Mutating a nanobody against a TetR-family regulator

Our starting design is a nanobody modelled against a largely helical patch of a bacterial TetR-family transcriptional regulator.

The target: MPEDSVEHAVGDGLLLLHEDFRNPVLRARGAAWGTVLARALGRPLHADEAEGVRLGCQLARVWQGALVWWAFTREGAPRVALKTALEDWLRTAGY

The starting nanobody: QVQLQESGGGLVQAGGSLRLSCAASGNEDDLRILGWYRQAPGKEREFVAAITSSGNANYADSVKGRFTISRDNAKNTVYLQMNSLKPEDTAVYYCASLFGFYWGQGTQVTVSS

Modelled complex:
Amino acid sequence: MPEDSVEHAVGDGLLLLHEDFRNPVLRARGAAWGTVLARALGRPLHADEAEGVRLGCQLARVWQGALVWWAFTREGAPRVALKTALEDWLRTAGY
Amino acid sequence: QVQLQESGGGLVQAGGSLRLSCAASGNEDDLRILGWYRQAPGKEREFVAAITSSGNANYADSVKGRFTISRDNAKNTVYLQMNSLKPEDTAVYYCASLFGFYWGQGTQVTVSS
Repeated sequence: MPEDSVEHAVGDGLLLLHEDFRNPVLRARGAAWGTVLARALGRPLHADEAEGVRLGCQLARVWQGALVWWAFTREGAPRVALKTALEDWLRTAGY
Repeated sequence: QVQLQESGGGLVQAGGSLRLSCAASGNEDDLRILGWYRQAPGKEREFVAAITSSGNANYADSVKGRFTISRDNAKNTVYLQMNSLKPEDTAVYYCASLFGFYWGQGTQVTVSS
């Protein structure tokens, strides 16, 4: 994708997130999506489902933070920033 | 970079067994957790099993008790032993690093009734 297209997509996503908090239907959809993401990220990490979801929530927050921080720094590709952040989490968590 | 190469797929009758292998190479950070995912025609890719470098294994509910994931760290190879296969297990099976940053090409598993 062109670089300015990626920048606009990230910026537009942050603006839409603000509106999602104000609309109860969109907030509910966002929360449901976050739950699905947390379960998908955590399923491989722990045999206990509840613990997997807890770990997945931590990873989902790392995921979001890495993209936001990449948007400020613009260092490297966003995929690499995301991968590095998630792998750093694994190492720190003992995986 | 990371390379993941699957082998061992094929056609098998229901109730039968197959053993998939995934030869992995790459840096330690990318290979900490390796796993198997599968995709049946018309369906989204789904998690099957994962194993850490220390040998801890986790499974999808649909395969628990029938599939066993194991890892040989000396060979950087991950195995999926699939027993009591059902037609519902028919899919392309992919070896992947955790989070899906690296995928193998996939190996077809077909279970006939």

Every structure and every change in binding here comes from computation, with nothing measured in the lab. Residues are numbered sequentially along each chain, without an antibody numbering scheme.

The nanobody's CDR3 lays Leu98, Phe99 and Phe101 against a leucine-rich surface that includes target Leu86 and Leu90. In CDR1, Asp29 and Asp30 form salt bridges with target Arg91 and Lys83, respectively. In CDR2, Asn58 hydrogen-bonds to the target backbone, while framework Phe47 rests on target Arg43 and Pro44.

Are Thr52 to Gln and Phe99 to Leu, together, good or bad for binding? Good, by prediction. Gln52 settles against target Tyr95, which threonine only grazed. Phe99 reached target Leu41, Leu59, Leu86 and Leu90, whereas the smaller Leu99 lies on Pro44 and Leu45. Either mutation could be responsible, and both are carried forward in the working design.

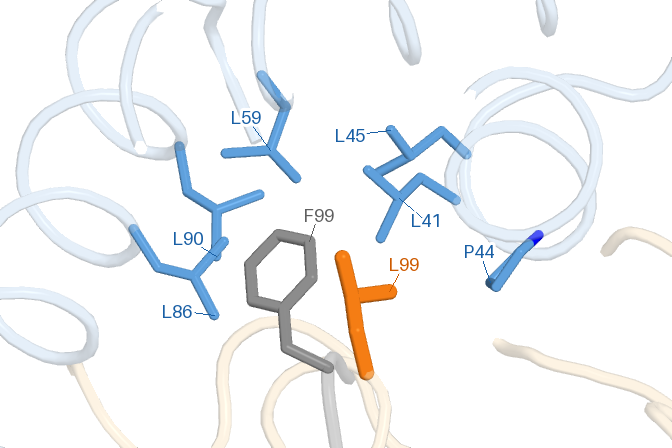
Phe99 to Leu among target Leu41, Pro44, Leu45, Leu59, Leu86 and Leu90, with the old side chain gray, the new one orange and the target's residues blue. These views use one predicted model apiece and draw its polar contacts as dashes; the discussion ignores those that don't recur across predictions.

Does Ile33 to Lys with Gln52 to Lys raise, lower or preserve binding? It lowers predicted binding sharply. Both original residues lean on target Tyr95, and the variant cannot be placed reliably. Crowding two positive charges there may be costly.

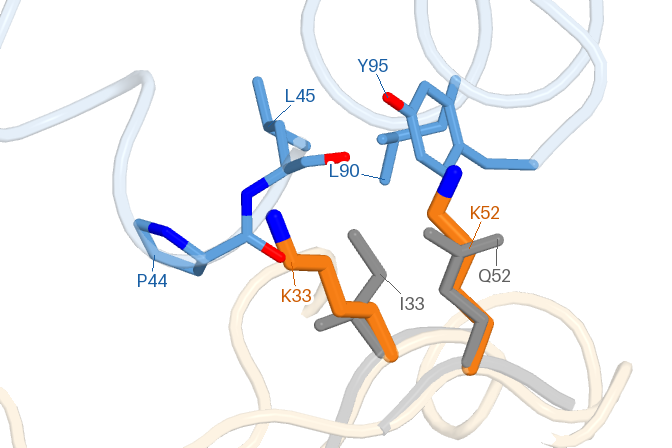
Ile33 to Lys and Gln52 to Lys, laid onto the earlier design's pose near target Pro44, Leu45, Leu90 and Tyr95.

If we mutate Leu99 to Trp, would you expect a stronger or weaker binder? Weaker, the prediction says. Tryptophan leaves target Pro44 and Leu45 for the leucines that Phe99 once touched, and hydrogen-bonds to the backbone of target Leu41. But the nanobody shifts, and its Asp29 and Leu98 lose contact with target Glu87 and Lys83, respectively. Accommodating the large ring may cost more than it gains.

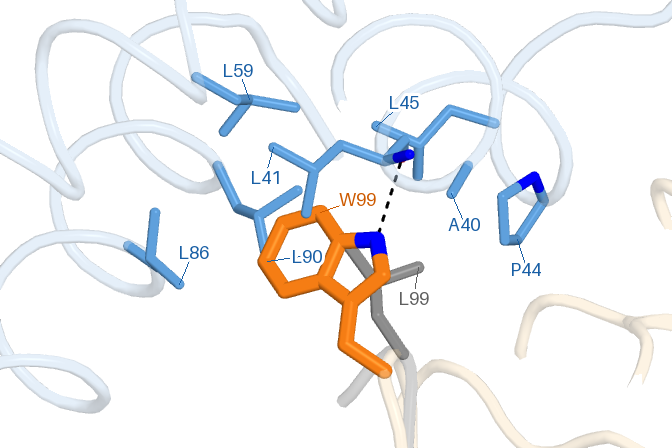
Leu99 to Trp among target Leu41, Pro44, Leu45, Leu59, Leu86 and Leu90.

How would you characterise the combined effect of Asp30 to Lys, Leu98 to Trp, Leu99 to Met and Phe101 to Gln? Very unfavourable: predicted binding suffers greatly. No dependable pose emerges. Lys30 might repel target Lys83, the aspartate's partner, and Gln101 lacks the ring that lay against target Trp63 and Leu82, but we cannot apportion the blame.

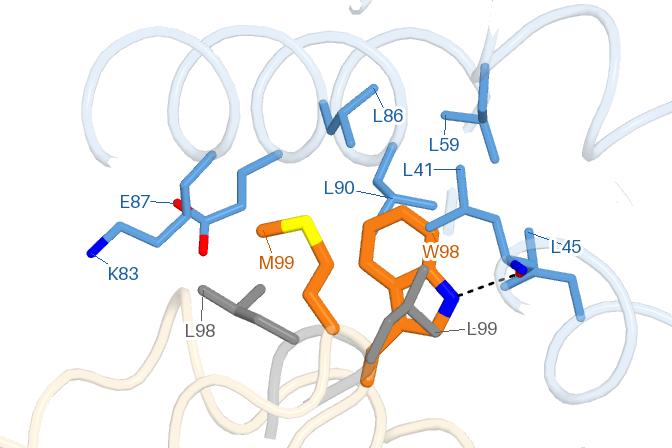
Leu98 to Trp and Leu99 to Met near target Leu41, Leu45, Lys83, Leu86, Glu87 and Leu90.

For Arg32 to Asp with Tyr59 to Trp, which way does binding move? Steeply downward, as computed. Arg32 hydrogen-bonded to the backbone of target Tyr95, while the nanobody's Tyr59 only brushed target Arg43. Aspartate might seem a better neighbour for target Arg91, yet the variant finds no convincing placement. Lost reach at 32 or added bulk at 59 could be the cause.

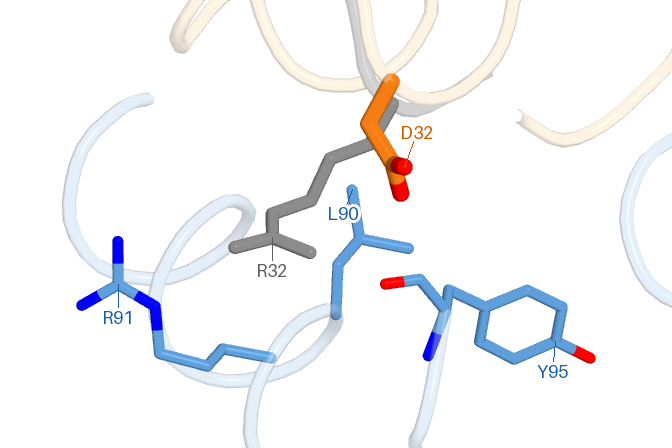
Arg32 to Asp, laid onto the earlier design's pose beside target Leu90, Arg91 and Tyr95.

Is it good or bad for binding to combine Asp30 to Asn, Arg32 to Lys, Asn58 to Gln and Tyr59 to Phe? Bad, in the prediction. Lys32 keeps the backbone bond to target Tyr95, and Phe59 stays peripheral. However, Asn30 gives up the salt bridge to target Lys83, and Gln58 loses the backbone bonds to target Pro44 and Ala47. These polar losses plausibly matter, conservative though each mutation looks.

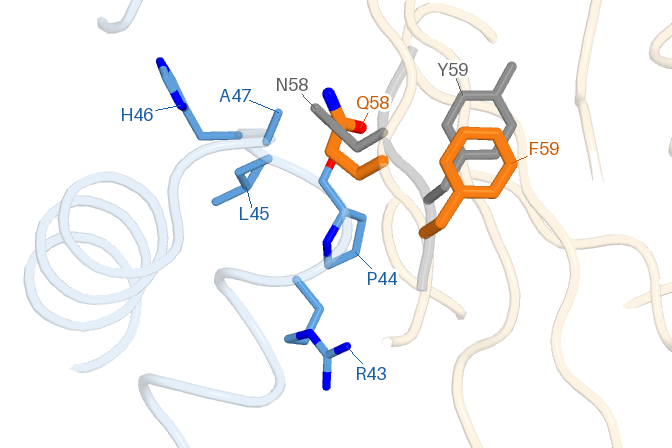
Asn58 to Gln and Tyr59 to Phe beside the target stretch from Arg43 to Ala47.

Do Leu98 to Thr and Leu99 to Lys raise, lower or preserve binding? They lower modelled binding a great deal. Leu98 lay along target Lys83, Leu86 and Glu87, and Leu99 on target Pro44 and Leu45. The new contacts are uncertain, though a charge at 99 would probably sit poorly on that nonpolar surface.

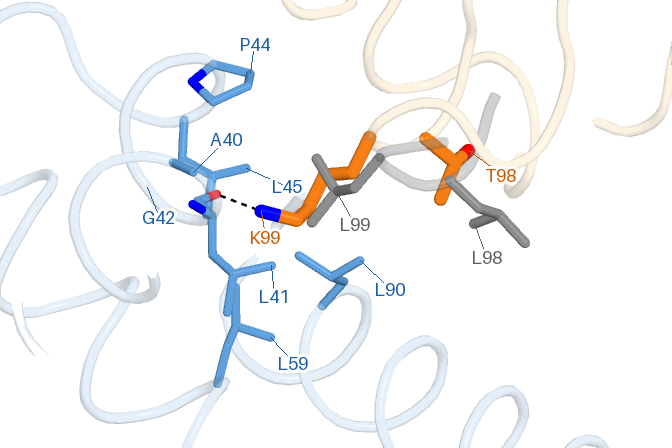
Leu98 to Thr and Leu99 to Lys near target Leu41, Pro44, Leu45, Leu59 and Leu90.

Would Leu98 to Asn make a stronger or weaker binder? Stronger, by prediction. Asn98 leaves target Lys83, Leu86 and Glu87 and touches Leu90, while the nanobody's Tyr102 loses a hydrogen bond to target Lys83. Withdrawing a greasy side chain from charged neighbours may help, but the contacts offer no clear explanation. Asn98 joins the working design.

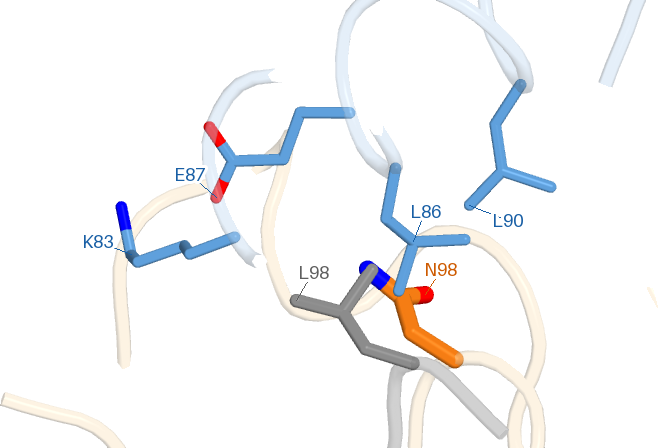
Leu98 to Asn beside target Lys83, Leu86, Glu87 and Leu90.

What is the effect of Asp30 to Trp? Unfavourable: computed binding suffers. The ring rests against target Lys83 and Glu87 but cannot replace the salt bridge to that lysine. The charge pair seems worth having even with the like-charged target Glu87 close by.

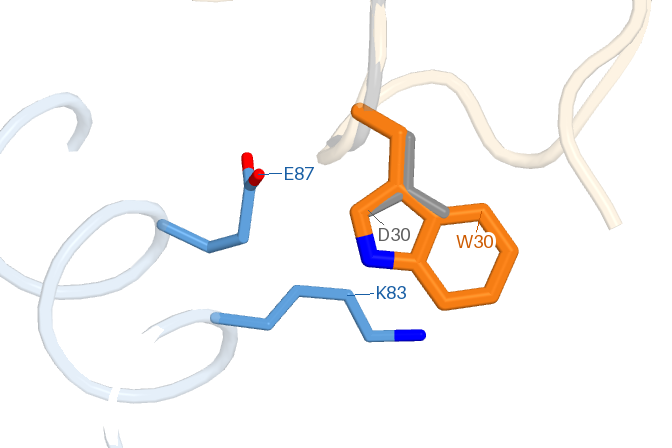
Asp30 to Trp beside target Lys83 and Glu87.

In which direction does binding go with Asp30 to Asn, Ile33 to Glu, Asn58 to Lys and Asn98 to Ser? Far downward, in the prediction. The variant has no trustworthy pose to inspect. It removes the charge that paired with target Lys83, adds one where isoleucine met target Tyr95, and replaces the amide that held the target backbone. Any of the mutations could contribute.

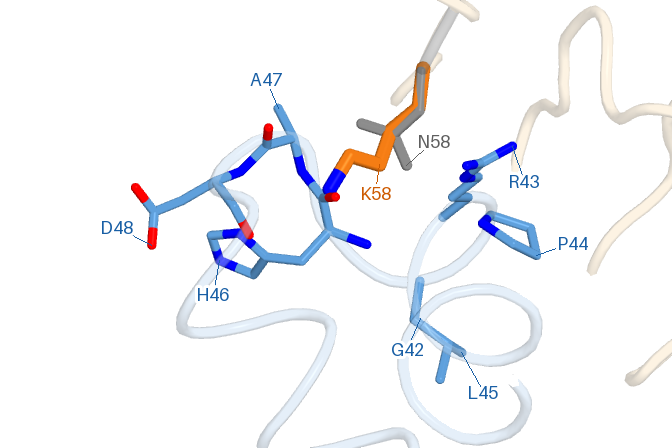
Asn58 to Lys, laid onto the earlier design's pose along target Gly42 to Asp48.

Good or bad for binding: Asp30 to Tyr? Bad, as modelled. Tyrosine lies against target Glu87, and the bridge to target Lys83 disappears. As with tryptophan, aromatic contact appears to be a poor trade for a matched charge.

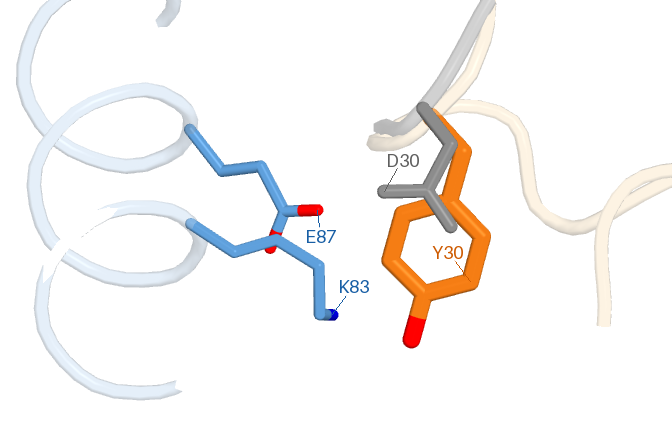
Asp30 to Tyr beside target Lys83 and Glu87.

Does Asn58 to Lys, on its own, raise, lower or preserve binding? It lowers predicted binding. Lysine runs along the target from Pro44 to Ala47 without making asparagine's backbone hydrogen bonds. Glutamine lost them too, which suggests that a short amide has the geometry this stretch needs.

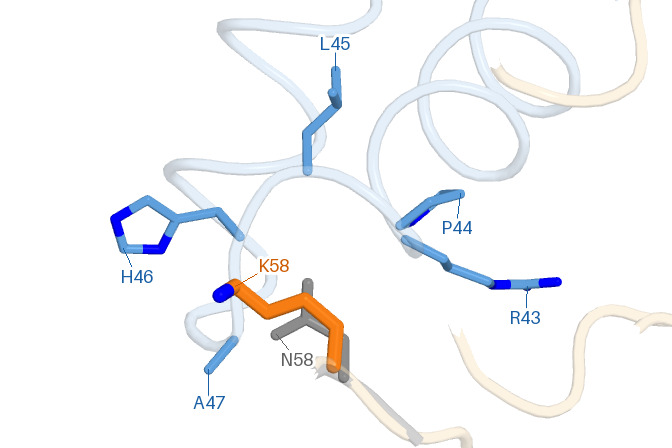
Asn58 to Lys along target Arg43 to Ala47.

With Asp30 to Lys, Ile33 to Tyr, Leu99 to Val and Tyr102 to Asp, would you expect a stronger or weaker binder? Much weaker, by computation. Asp102 could in principle pair with target Lys83, which the tyrosine touched, but Lys30 removes the existing bridge, and valine has less reach toward target Pro44 and Leu45. With the pose unresolved, these remain possibilities.

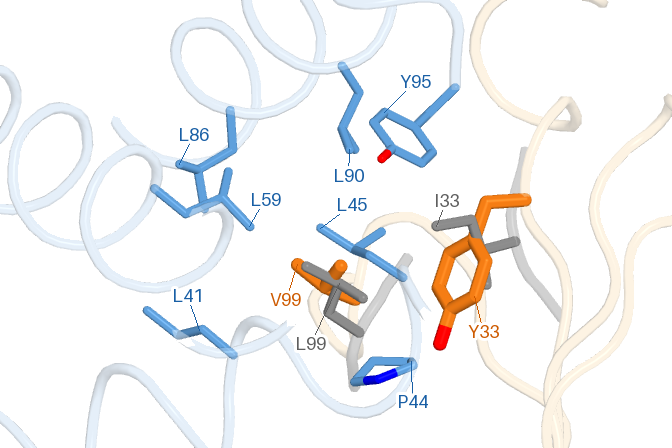
Leu99 to Val and Ile33 to Tyr near target Pro44, Leu45, Leu90 and Tyr95.

How would you judge Arg32 to Met, Asn98 to Gly, Leu99 to Tyr and Tyr102 to Trp together? Very unfavourable: predicted binding falls a long way. No reliable arrangement is found. Methionine lacks arginine's hydrogen-bonding group near target Tyr95, glycine may loosen CDR3, and the larger rings may crowd the interface, though this variant isolates none of these effects.

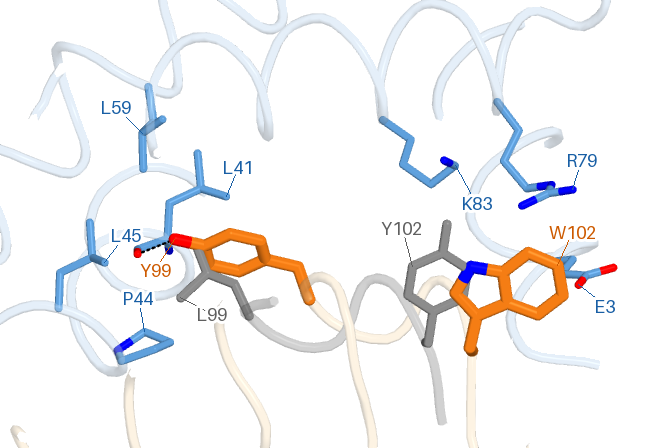
Leu99 to Tyr and Tyr102 to Trp near target Leu41, Pro44, Leu45, Arg79 and Lys83.

Which way does binding move with Asp29 to Arg, Leu31 to Phe, Ser53 to Arg and Phe101 to Trp? Upward: predicted binding improves. Arg53 reaches the backbone of target Tyr95 with a hydrogen bond, where serine had no lasting contact. Trp101 covers target Trp63, Arg79, Leu82, Lys83 and Leu86, as phenylalanine did, though the backbone bond to Arg79 goes. Arg29 still touches target Glu87 but gives up the bridge to Arg91, and the nanobody's residue 31 has no consistent partner before or after. Its Asn58 also gains a bond to the backbone of target Arg43. The new bonds and broader ring may help, but credit belongs to the set, and all four mutations enter the working design.

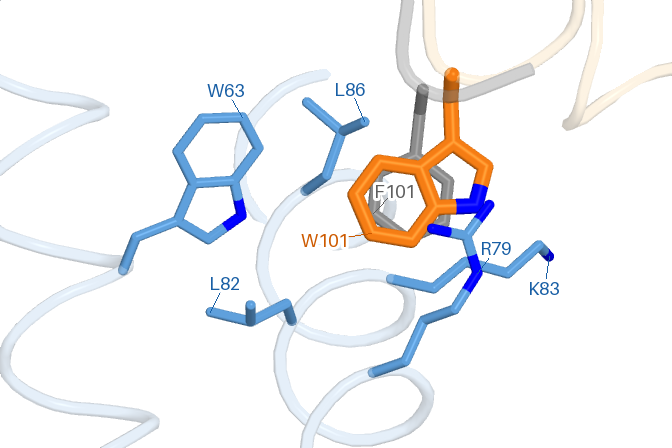
Phe101 to Trp among target Trp63, Arg79, Leu82, Lys83 and Leu86.

Are Arg32 to Lys and Ile33 to Phe good or bad for binding? Bad, the prediction says. Lys32 keeps the backbone bond to target Tyr95 but loses touch with Arg91. Phe33 spreads beyond target Tyr95 onto Pro44, Leu45 and Leu90. Meanwhile the nanobody's Gln52 and Asn58 lose their bonds to the backbone of target Leu45 and Arg43, respectively, and its Asn98 leaves target Leu90. The ring may displace useful neighbours, though the lysine could share the blame.

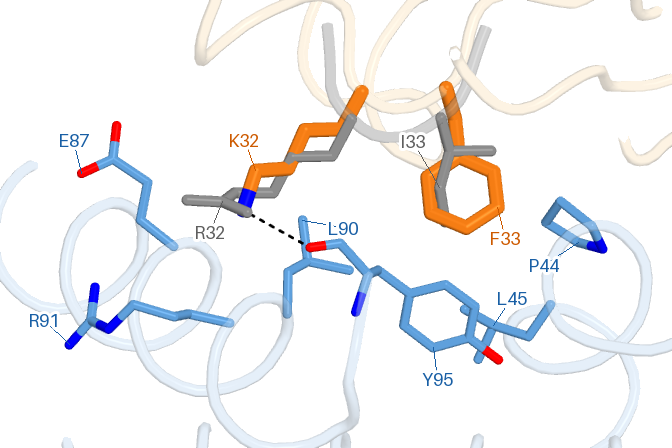
Arg32 to Lys and Ile33 to Phe near target Pro44, Leu45, Leu90, Arg91 and Tyr95.

The best design overall therefore carries Asp29 to Arg, Leu31 to Phe, Thr52 to Gln, Ser53 to Arg, Leu98 to Asn, Phe99 to Leu and Phe101 to Trp. It is predicted to bind far better than the starting nanobody, with moderate confidence in the modelled interface.

Its sequence: QVQLQESGGGLVQAGGSLRLSCAASGNERDFRILGWYRQAPGKEREFVAAIQRSGNANYADSVKGRFTISRDNAKNTVYLQMNSLKPEDTAVYYCASNLGWYWGQGTQVTVSS

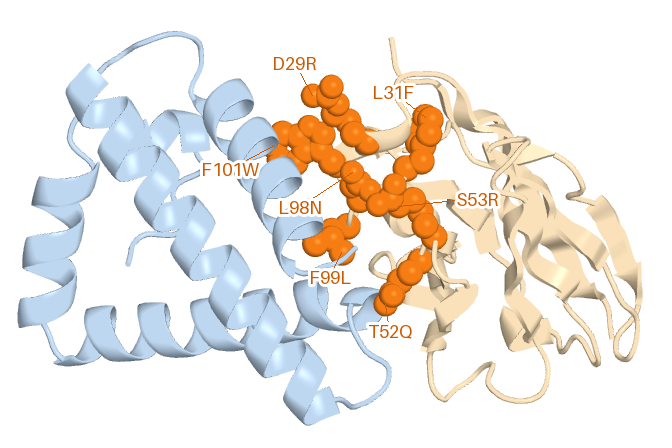
The whole final complex, with the target pale blue, the nanobody pale orange and the side chains that differ from the start as orange spheres.

So what does this target want from a binder? Where single mutations give evidence, the predictions favour aspartate at 30 to pair with target Lys83, asparagine at 58 to hold the target backbone at Pro44 and Ala47, asparagine over leucine at 98 beside target Leu90, and leucine over tryptophan at 99 on target Pro44 and Leu45.

More tentatively, since these were varied only in groups, they favour a large aromatic at 101 against target Trp63, Leu82 and Leu86, and the nanobody's Arg32, Ile33, Gln52 and Arg53 gathered around target Tyr95. They argue against trading away the charge at 30, lengthening 58 or enlarging 99, and every combination that puts a charge at 33 or 99 is predicted to fare very poorly. Above all, they discourage side chains that touch more of the target at the expense of well-placed polar bonds.